Scientist: What surface does this antibody Fv cover on its target, a Bacillus DNA-packaging protein?

Target: MKISLDEAKQYLRIDGSEDDDILTSFIVAAEEYLKDAGVTNTQAERYKIAVMILVTEWYENRGVSRVSDKASYSLQSLILQLR

Starting design: VH: QVQLVQSGAEVKKPGASVKVSCKAFGYNFTDYVMHWVRQAPGQGLEWVGWIALYIGVTRYAQKFQGRVTMTRDTSISTAYMELSRLRSDDTAVYYCARPSYYSSQGIGSWGQGTMVTVSS VL: DIQMTQSPSSVSASVGDRVTIACQASQYISDYLNWYQQRPGKAPQLLIYKATSLQSGVPSRFSGSGSGTDFTLTINSLQPEDFATYYCQQLDIYHGTFGGGTKLEIK

Predicted starting complex, target first:
């Protein structure tokens, strides 16, 4: 299941194109992060949610590669479900 | 004014590697990804991949996976593409290119191209 | 992998003619389709992005249409500067496949 830039923009409520490239970068980075964390089920809708948690965190904190404590709990639960 | 200035032509033997540079002017370098596209003499365009200049993540076309490495040096606004284990069919002009200001879905600014010739 | 089939491979036309160029994707690509113009010895130039959106500075005689798998570039009232090679391209996060090109020649 592929993640589209348009889906990310809808999730983040972004109307313009100014951040298209950085969002694209974060989607790819999020998928790599989840793969490295052992995620194998990429066809579940919960996979998209896990990607969007990471993209949202990095977009809101641009230049920060870490996940906040709050986002970390939600993300860790999804990763365990998607293994 | 956006300008992408590439390194000069290269002649290589089969089995060697080549590293092409692309220096960016006229915009904030890390705000955009950098695409690499090649064109063999008399042939069509072929997408090699892209690098996110902000965080360094890459995406390569399957054909080049394992042979291409894209990097950048943000301190000098320069992107690089290295292609290893060269073959004669790697002979092409290699372009760096930046997405359109209006949409990342289109490639709007192109370098002048770097001719790489692979011959015995 | 997505394959992009472009037709015709070449076309001869006169100044003032209307020309259409077709591009077909091997699978659904929504509107993630671009059109480029390339003059001999020059880098490509973006004409159309997202299937129908005209790039800044491109004359309104160029238009794009289609979605899904079937796309068309139309040039109304050809000008001498329009004789070039045209490429379609599918471009998303994962891939950027070009069509084989259409050479537009003066007749």
């Amino acid at each position: 299941m592929k993640i589209s830039l348009d889906e990310a923009k809808q999730y983040l409520r972004i109307d313009g194109s100014e951040d298209d490239d950085i969002l694209t970068s974060f989607i790819v980075a999020a998928e790599e992060y989840l793969k490295d964390a052992g995620v194998t089920n990429t066809q579940a809708e919960r996979y998209k949610i896990a990607v969007m948690i990471l993209v949202t965190e990095w977009y809101e904190n641009r230049g920060v590669s870490r996940v906040s404590d709050k986002a970390s709990y939600s993300l860790q639960s999804l990763i365990l479900q998607l293994r | 004014q956006v300008q992408l200035v590439q390194s000069g032509a290269e002649v290589k033997k089969p089995g060697a590697s080549v590293k092409v540079s692309c220096k960016a002017f006229g915009y904030n370098f890390t705000d955009y990804v950098m695409h690499w596209v090649r064109q063999a003499p008399g042939q069509g365009l072929e997408w090699v991949g892209w690098i996110a200049l902000y965080i360094g993540v890459t995406r390569y076309a399957q054909k080049f996976q394992g042979r291409v490495t894209m990097t950048r040096d943000t301190s000098i606004s320069t992107a690089y593409m290295e292609l290893s284990r060269l073959r004669s069919d790697d002979t092409a002009v290699y372009y760096c290119a930046r997405p359109s200001y209006y949409s990342s879905q289109g490639i709007g600014s192109w370098g002048q191209g770097t001719m790489v010739t692979v011959s015995s | 992998d997505i394959q992009m089939t472009q037709s015709p491979s070449s076309v001869s036309a006169s100044v003032g003619d209307r020309v259409t160029i077709a591009c077909q994707a091997s699978q659904y690509i929504s509107d993630y389709l671009n059109w480029y113009q390339q003059r001999p010895g020059k880098a490509p130039q973006l004409l159309i992005y997202k299937a129908t959106s005209l790039q800044s500075g491109v004359p309104s005689r160029f238009s794009g249409s289609g979605s899904g798998t079937d796309f068309t570039l139309t040039i109304n009232s050809l000008q001498p500067e329009d004789f070039a090679t045209y490429y379609c391209q599918q471009l998303d996060i994962y891939h950027g496949t070009f069509g084989g090109g259409t050479k537009l020649e003066i007749k």

Colleague: It covers a mostly helical patch where acidic side chains flank hydrophobic and small polar ones. The structures and binding effects are all computed estimates that experiments would have to confirm. Numbering is sequential along each chain; binder residues carry VH or VL, and unprefixed residues are the target's.

Scientist: What happens with VH W50F and VL H95S?

Colleague: The variant ranks higher than the start, so both swaps stay. VH W50 lies against T24 and V28, while the smaller phenylalanine keeps only T24 in this model. VL S95 gives up a faint contact with K2. These contacts don't explain the gain.

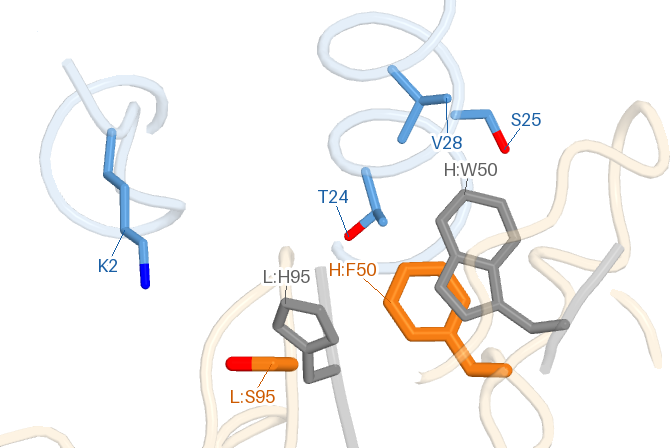
VH W50F and VL H95S near K2, T24 and V28, with old side chains gray, new ones orange and target residues blue. Each close-up shows one of several predicted models, with close polar atoms joined by dashes; a bond that most other predictions lack is treated as absent in the text.

Scientist: And VH V33N with VH Q105R?

Colleague: This is predicted to bind more tightly and becomes the best design so far. VH N33 loses valine's packing on T24, but keeps the backbone hydrogen bond to D21 and adds another through its side chain. VH Q105 only grazes L5, whereas arginine forms a salt bridge with D6, replacing the one from VL K50. Both swaps suit acidic partners, so either may help.

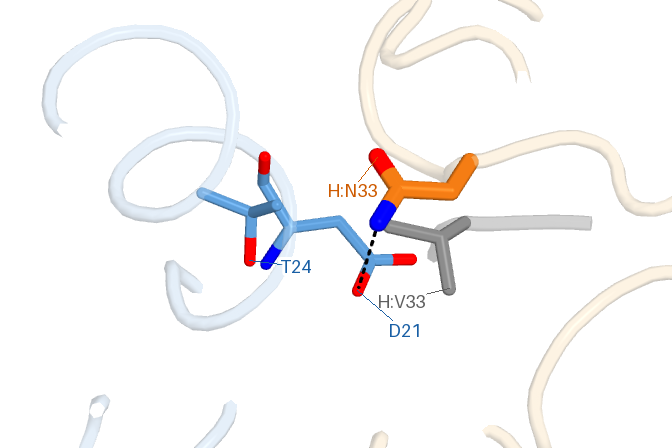
VH V33N beside target D21 and T24.

Scientist: What about VH Y32N with VL Y94I?

Colleague: It ranks far lower, with no reliable binding pose. VH Y32 hardly reaches D21, but VL Y94 rests against K2, I3 and E31, hydrogen bonding to E31 and the I3 backbone. Isoleucine lacks both ring and hydroxyl, a plausible cost.

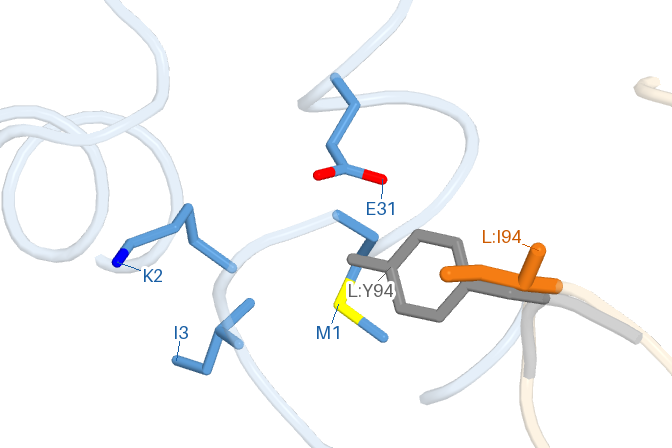
VL Y94I near target K2, I3 and E31.

Scientist: How do VH D31L, VH F50I and VH S104I fare?

Colleague: They are predicted to destabilize the complex greatly, leaving its geometry uncertain. In the best design so far, VH D31 is peripheral, VH F50 covers T24 and V28, and VH S104 hydrogen bonds to D20. The isoleucines may fit poorly, and one removes that aspartate's polar partner.

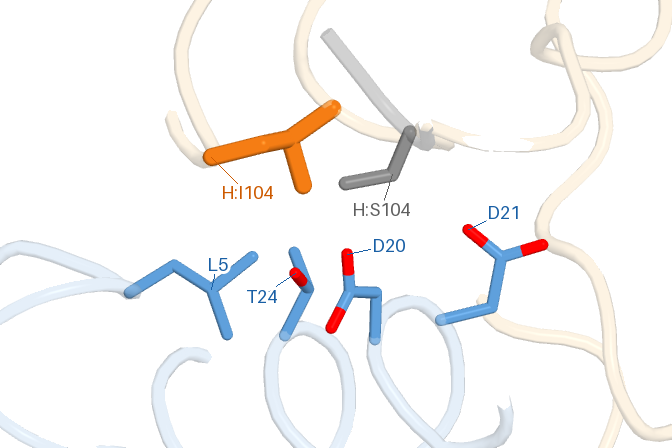
VH S104I beside target D20, D21 and T24.

Scientist: And VH Y102T with VH R105S?

Colleague: Weaker binding is predicted. VH T102 packs against D20, where tyrosine only brushes S17, but VH S105 loses the D6 salt bridge. Although VL K50 regains its own bridge, VH N33 also loses its side-chain bond to D21. The losses seem to outweigh the gains.

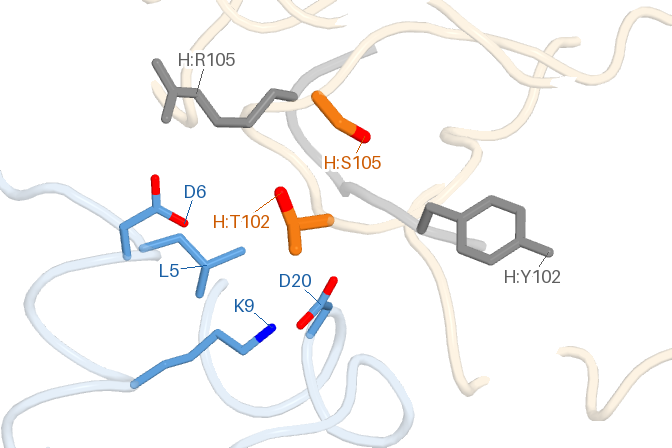
VH Y102T and VH R105S near target D6 and D20, with the old binder overlaid on the new pose.

Scientist: What of VH Y32N, VL I93M and VL Y94F?

Colleague: That variant ranks far lower and cannot be placed confidently. Phenylalanine keeps the ring of VL Y94 without its hydrogen-bonding hydroxyl, and methionine may disturb the fit of VL I93 against T24 and I27. VH Y32N could also contribute.

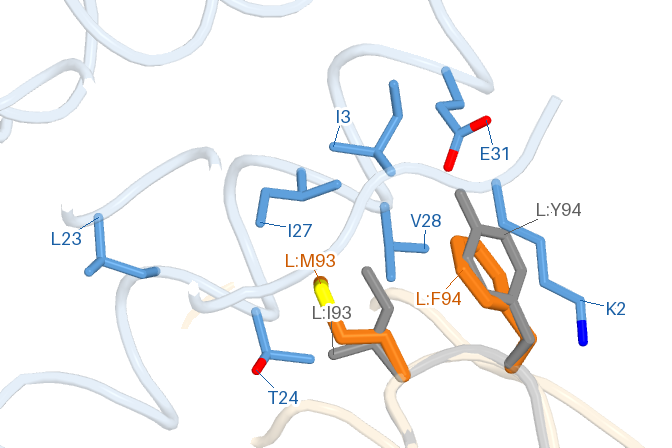
VL Y94F and VL I93M overlaid on the earlier pose, near target I3, I27 and E31.

Scientist: Suppose the swaps are VH R105D and VL I93T?

Colleague: Predicted binding is much weaker, with no dependable pose. Aspartate would face D6 with a like charge instead of a salt bridge, while threonine offers T24 and I27 less hydrophobic surface. Either could hurt.

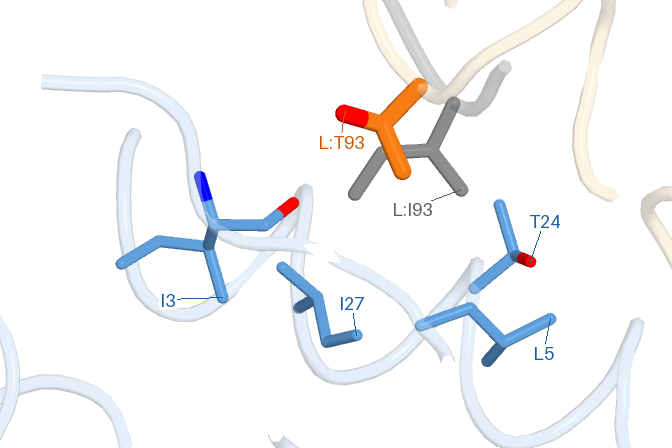
VL I93T overlaid on the earlier pose, near target T24 and I27.

Scientist: What do VH D31L, VH I55F and VH V57H do?

Colleague: Together they rank lower. VH L31 stays peripheral. VH F55 keeps F26 and reaches A29, W58 and S65, while VH H57 trades S25 for E32. However, VH positions 52, 54 and 55 lose their backbone hydrogen bonds to S25, suggesting that the bulkier rings displace this loop.

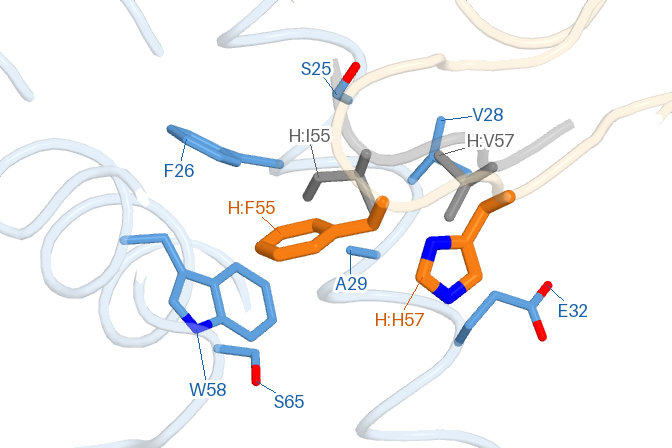
VH I55F and VH V57H among target S25, F26, A29 and E32.

Scientist: And VH D31Y, VL Y32W and VL Y94W?

Colleague: Strong destabilization is predicted, and the pose is unresolved. VL Y32 hydrogen bonds to D6, as VL Y94 does to I3 and E31. Tryptophan is larger and holds its donor elsewhere, so it may not reproduce those bonds. The part played by VH D31Y is unclear.

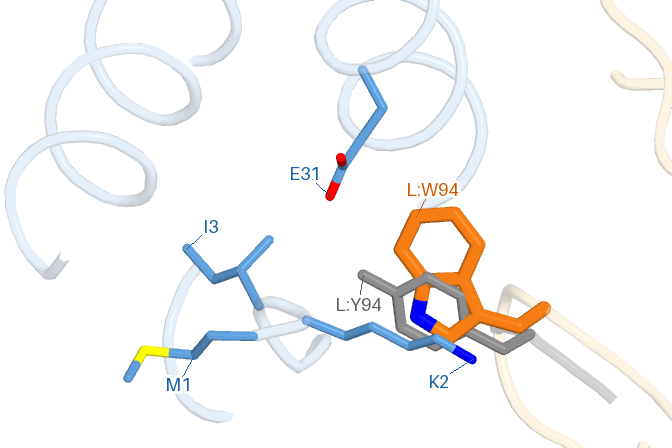
VL Y94W near target K2, I3 and E31.

Scientist: How about VH D31S with VH Y54K?

Colleague: The pair is predicted to bind more weakly. VH S31 remains marginal. VH Y54 leans on I22 and F26, while lysine keeps only I22 and loses the backbone bond to S25. A ring probably covers this hydrophobic spot better.

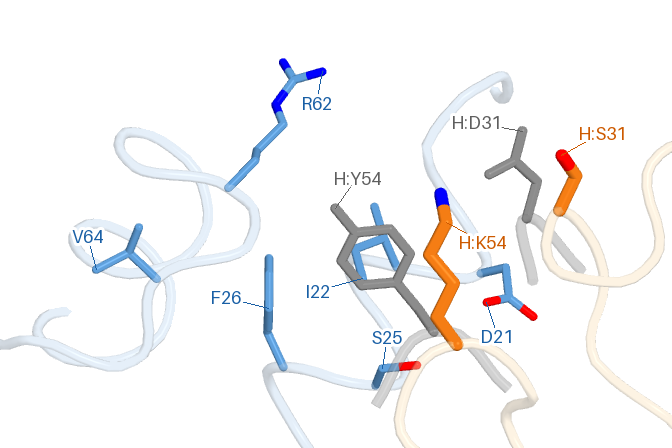
VH Y54K and VH D31S near target D21, I22 and F26.

Scientist: What comes of VH N33H, VH S104T and VL Y32G?

Colleague: This ranks far lower, without a trustworthy pose. The original residues hydrogen bond to D21, D20 and D6, respectively. Glycine removes its side chain outright; histidine and threonine can still donate bonds, but their extra bulk may not fit.

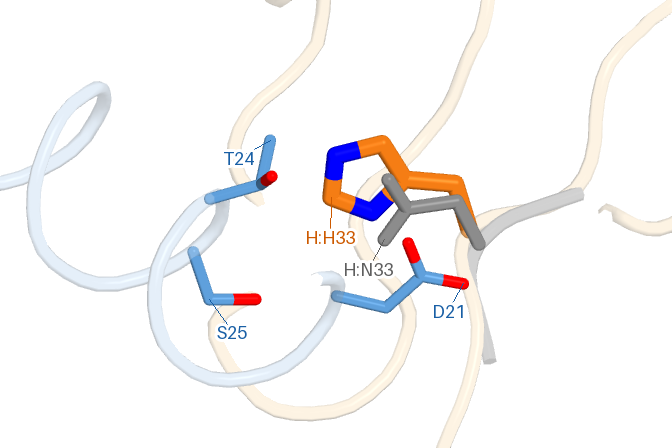
VH N33H overlaid on the earlier pose, beside target D21, T24 and S25.

Scientist: And VH N33H with VH R59N and VH S104L?

Colleague: Much weaker binding is expected, and the placement is again uncertain. VH R59 lies over V28 and forms a salt bridge with E31, which short, neutral asparagine cannot replace. Leucine removes the hydroxyl facing D20, and histidine alters the partner of D21, so no single cause stands out.

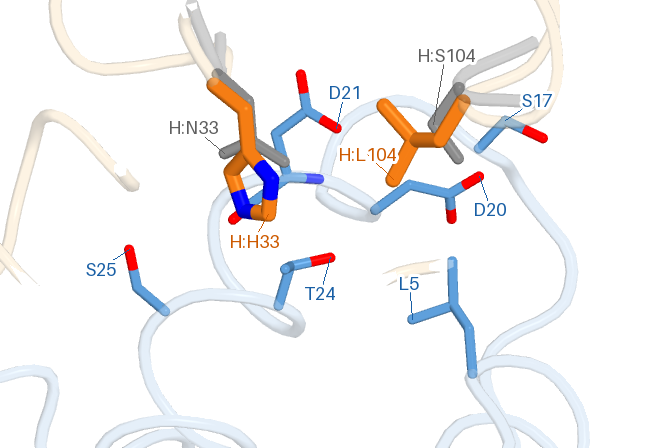
VH S104L and VH N33H overlaid on the earlier pose, near target D20 and D21.

Scientist: Where do VH Y54F and VH V57E land?

Colleague: They rank far lower. VH F54 still covers I22 and F26, but VH E57 gives up valine's contacts with S25 and A29 and brings a negative charge close to E32. The loop's backbone bonds to S25 also disappear. Repulsion is a likely contributor, though it isn't isolated.

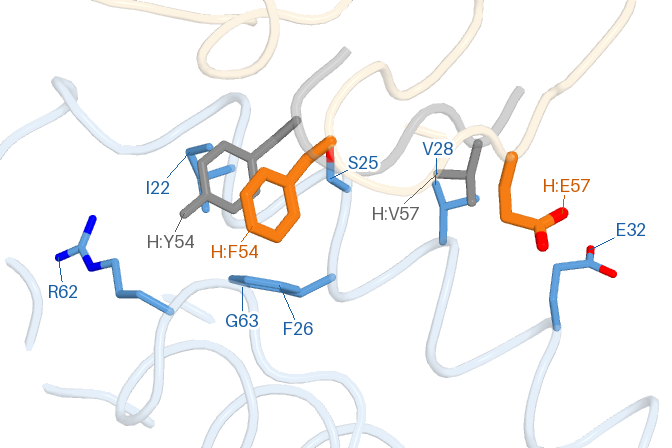
VH Y54F and VH V57E near target I22, F26, V28 and E32.

Scientist: What about VH N33L, VH I55M and VH T58S?

Colleague: These are predicted to stabilize the complex, and all are carried forward. VH L33 gives up the side-chain bond to D21, keeps the backbone bond and adds packing against T24. VH M55 retains S25 and F26 while reaching A29. VH S58, like threonine, only skims V28 and E32. Broader hydrophobic contact may explain the gain.

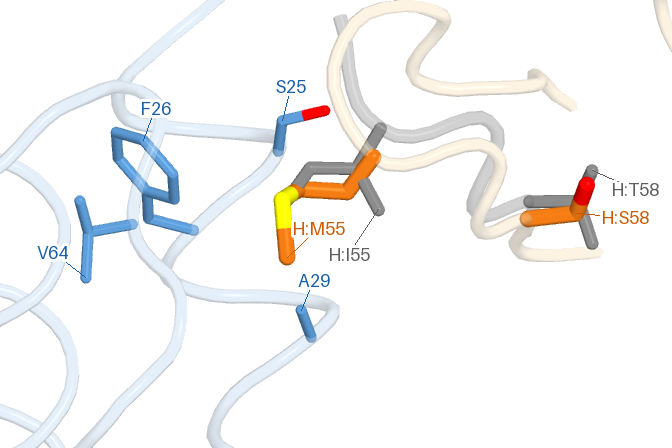
VH I55M and VH T58S with target S25, F26 and A29.

Scientist: And VH F50E with VH V57L?

Colleague: The variant is predicted to bind far more weakly than the best design so far, and no clear pose emerges. Glutamate would put a charge where the ring covers T24 and V28, probably at a desolvation cost. Leucine might also crowd the place valine occupies against V28, A29 and E32.

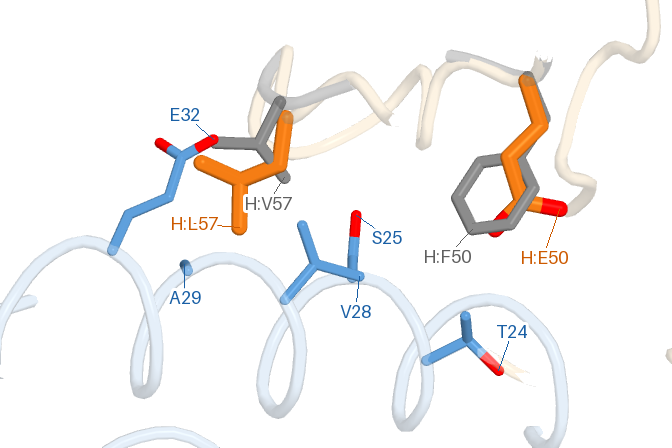
VH V57L and VH F50E overlaid on the earlier pose, near target T24, V28 and A29.

Scientist: How do VH P99A, VL Y32I and VL Y94H compare?

Colleague: They rank lower. VH A99 loses proline's packing on D21, VL I32 loses the D6 hydrogen bond, and VL H94 retains only K2, releasing I3 and E31. Any of these losses could matter.

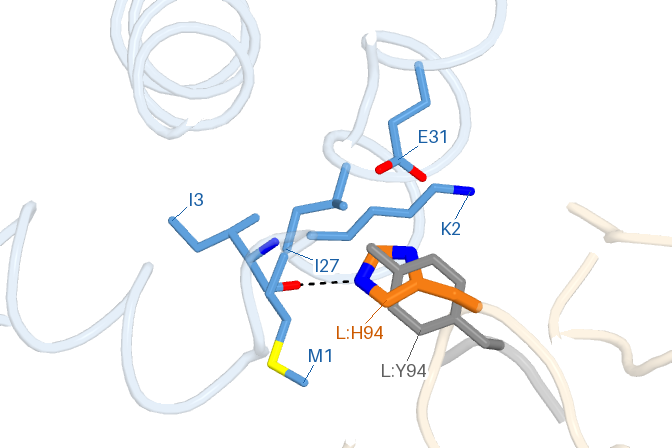
VL Y94H near target K2, I3 and E31.

Scientist: Which design ranks highest overall?

Colleague: The one with VH V33L, VH W50F, VH I55M, VH T58S, VH Q105R and VL H95S. It ranks far higher than the start, with moderate confidence in its predicted interface.

Final design: VH: QVQLVQSGAEVKKPGASVKVSCKAFGYNFTDYLMHWVRQAPGQGLEWVGFIALYMGVSRYAQKFQGRVTMTRDTSISTAYMELSRLRSDDTAVYYCARPSYYSSRGIGSWGQGTMVTVSS VL: DIQMTQSPSSVSASVGDRVTIACQASQYISDYLNWYQQRPGKAPQLLIYKATSLQSGVPSRFSGSGSGTDFTLTINSLQPEDFATYYCQQLDIYSGTFGGGTKLEIK

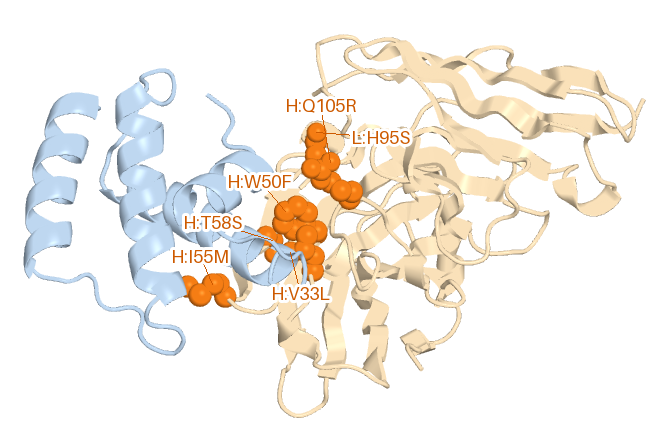
The final complex, with the target pale blue, the binder pale orange and side chains that differ from the start as orange spheres.

Scientist: So what does this target want from a binder?

Colleague: The predictions favor hydrophobic cover along the helix: VH L33 and VH F50 around T24, a ring at VH 54 over I22 and F26, flexible VH M55 reaching A29, compact VH V57 against V28, and VL I93 against I27. Backbone hydrogen bonds to D21 and S25 accompany that packing.

Around it, they favor positive charges and hydroxyls facing the acids: VH R105 and VL Y32 for D6, VH S104 for D20, and VH R59 and VL Y94 for E31. They disfavor variants that put acids at VH 50, 57 or 105, replace those VL tyrosines, enlarge VH S104, or place rings at both VH 55 and VH 57. Because the swaps come in groups, each preference remains an inference.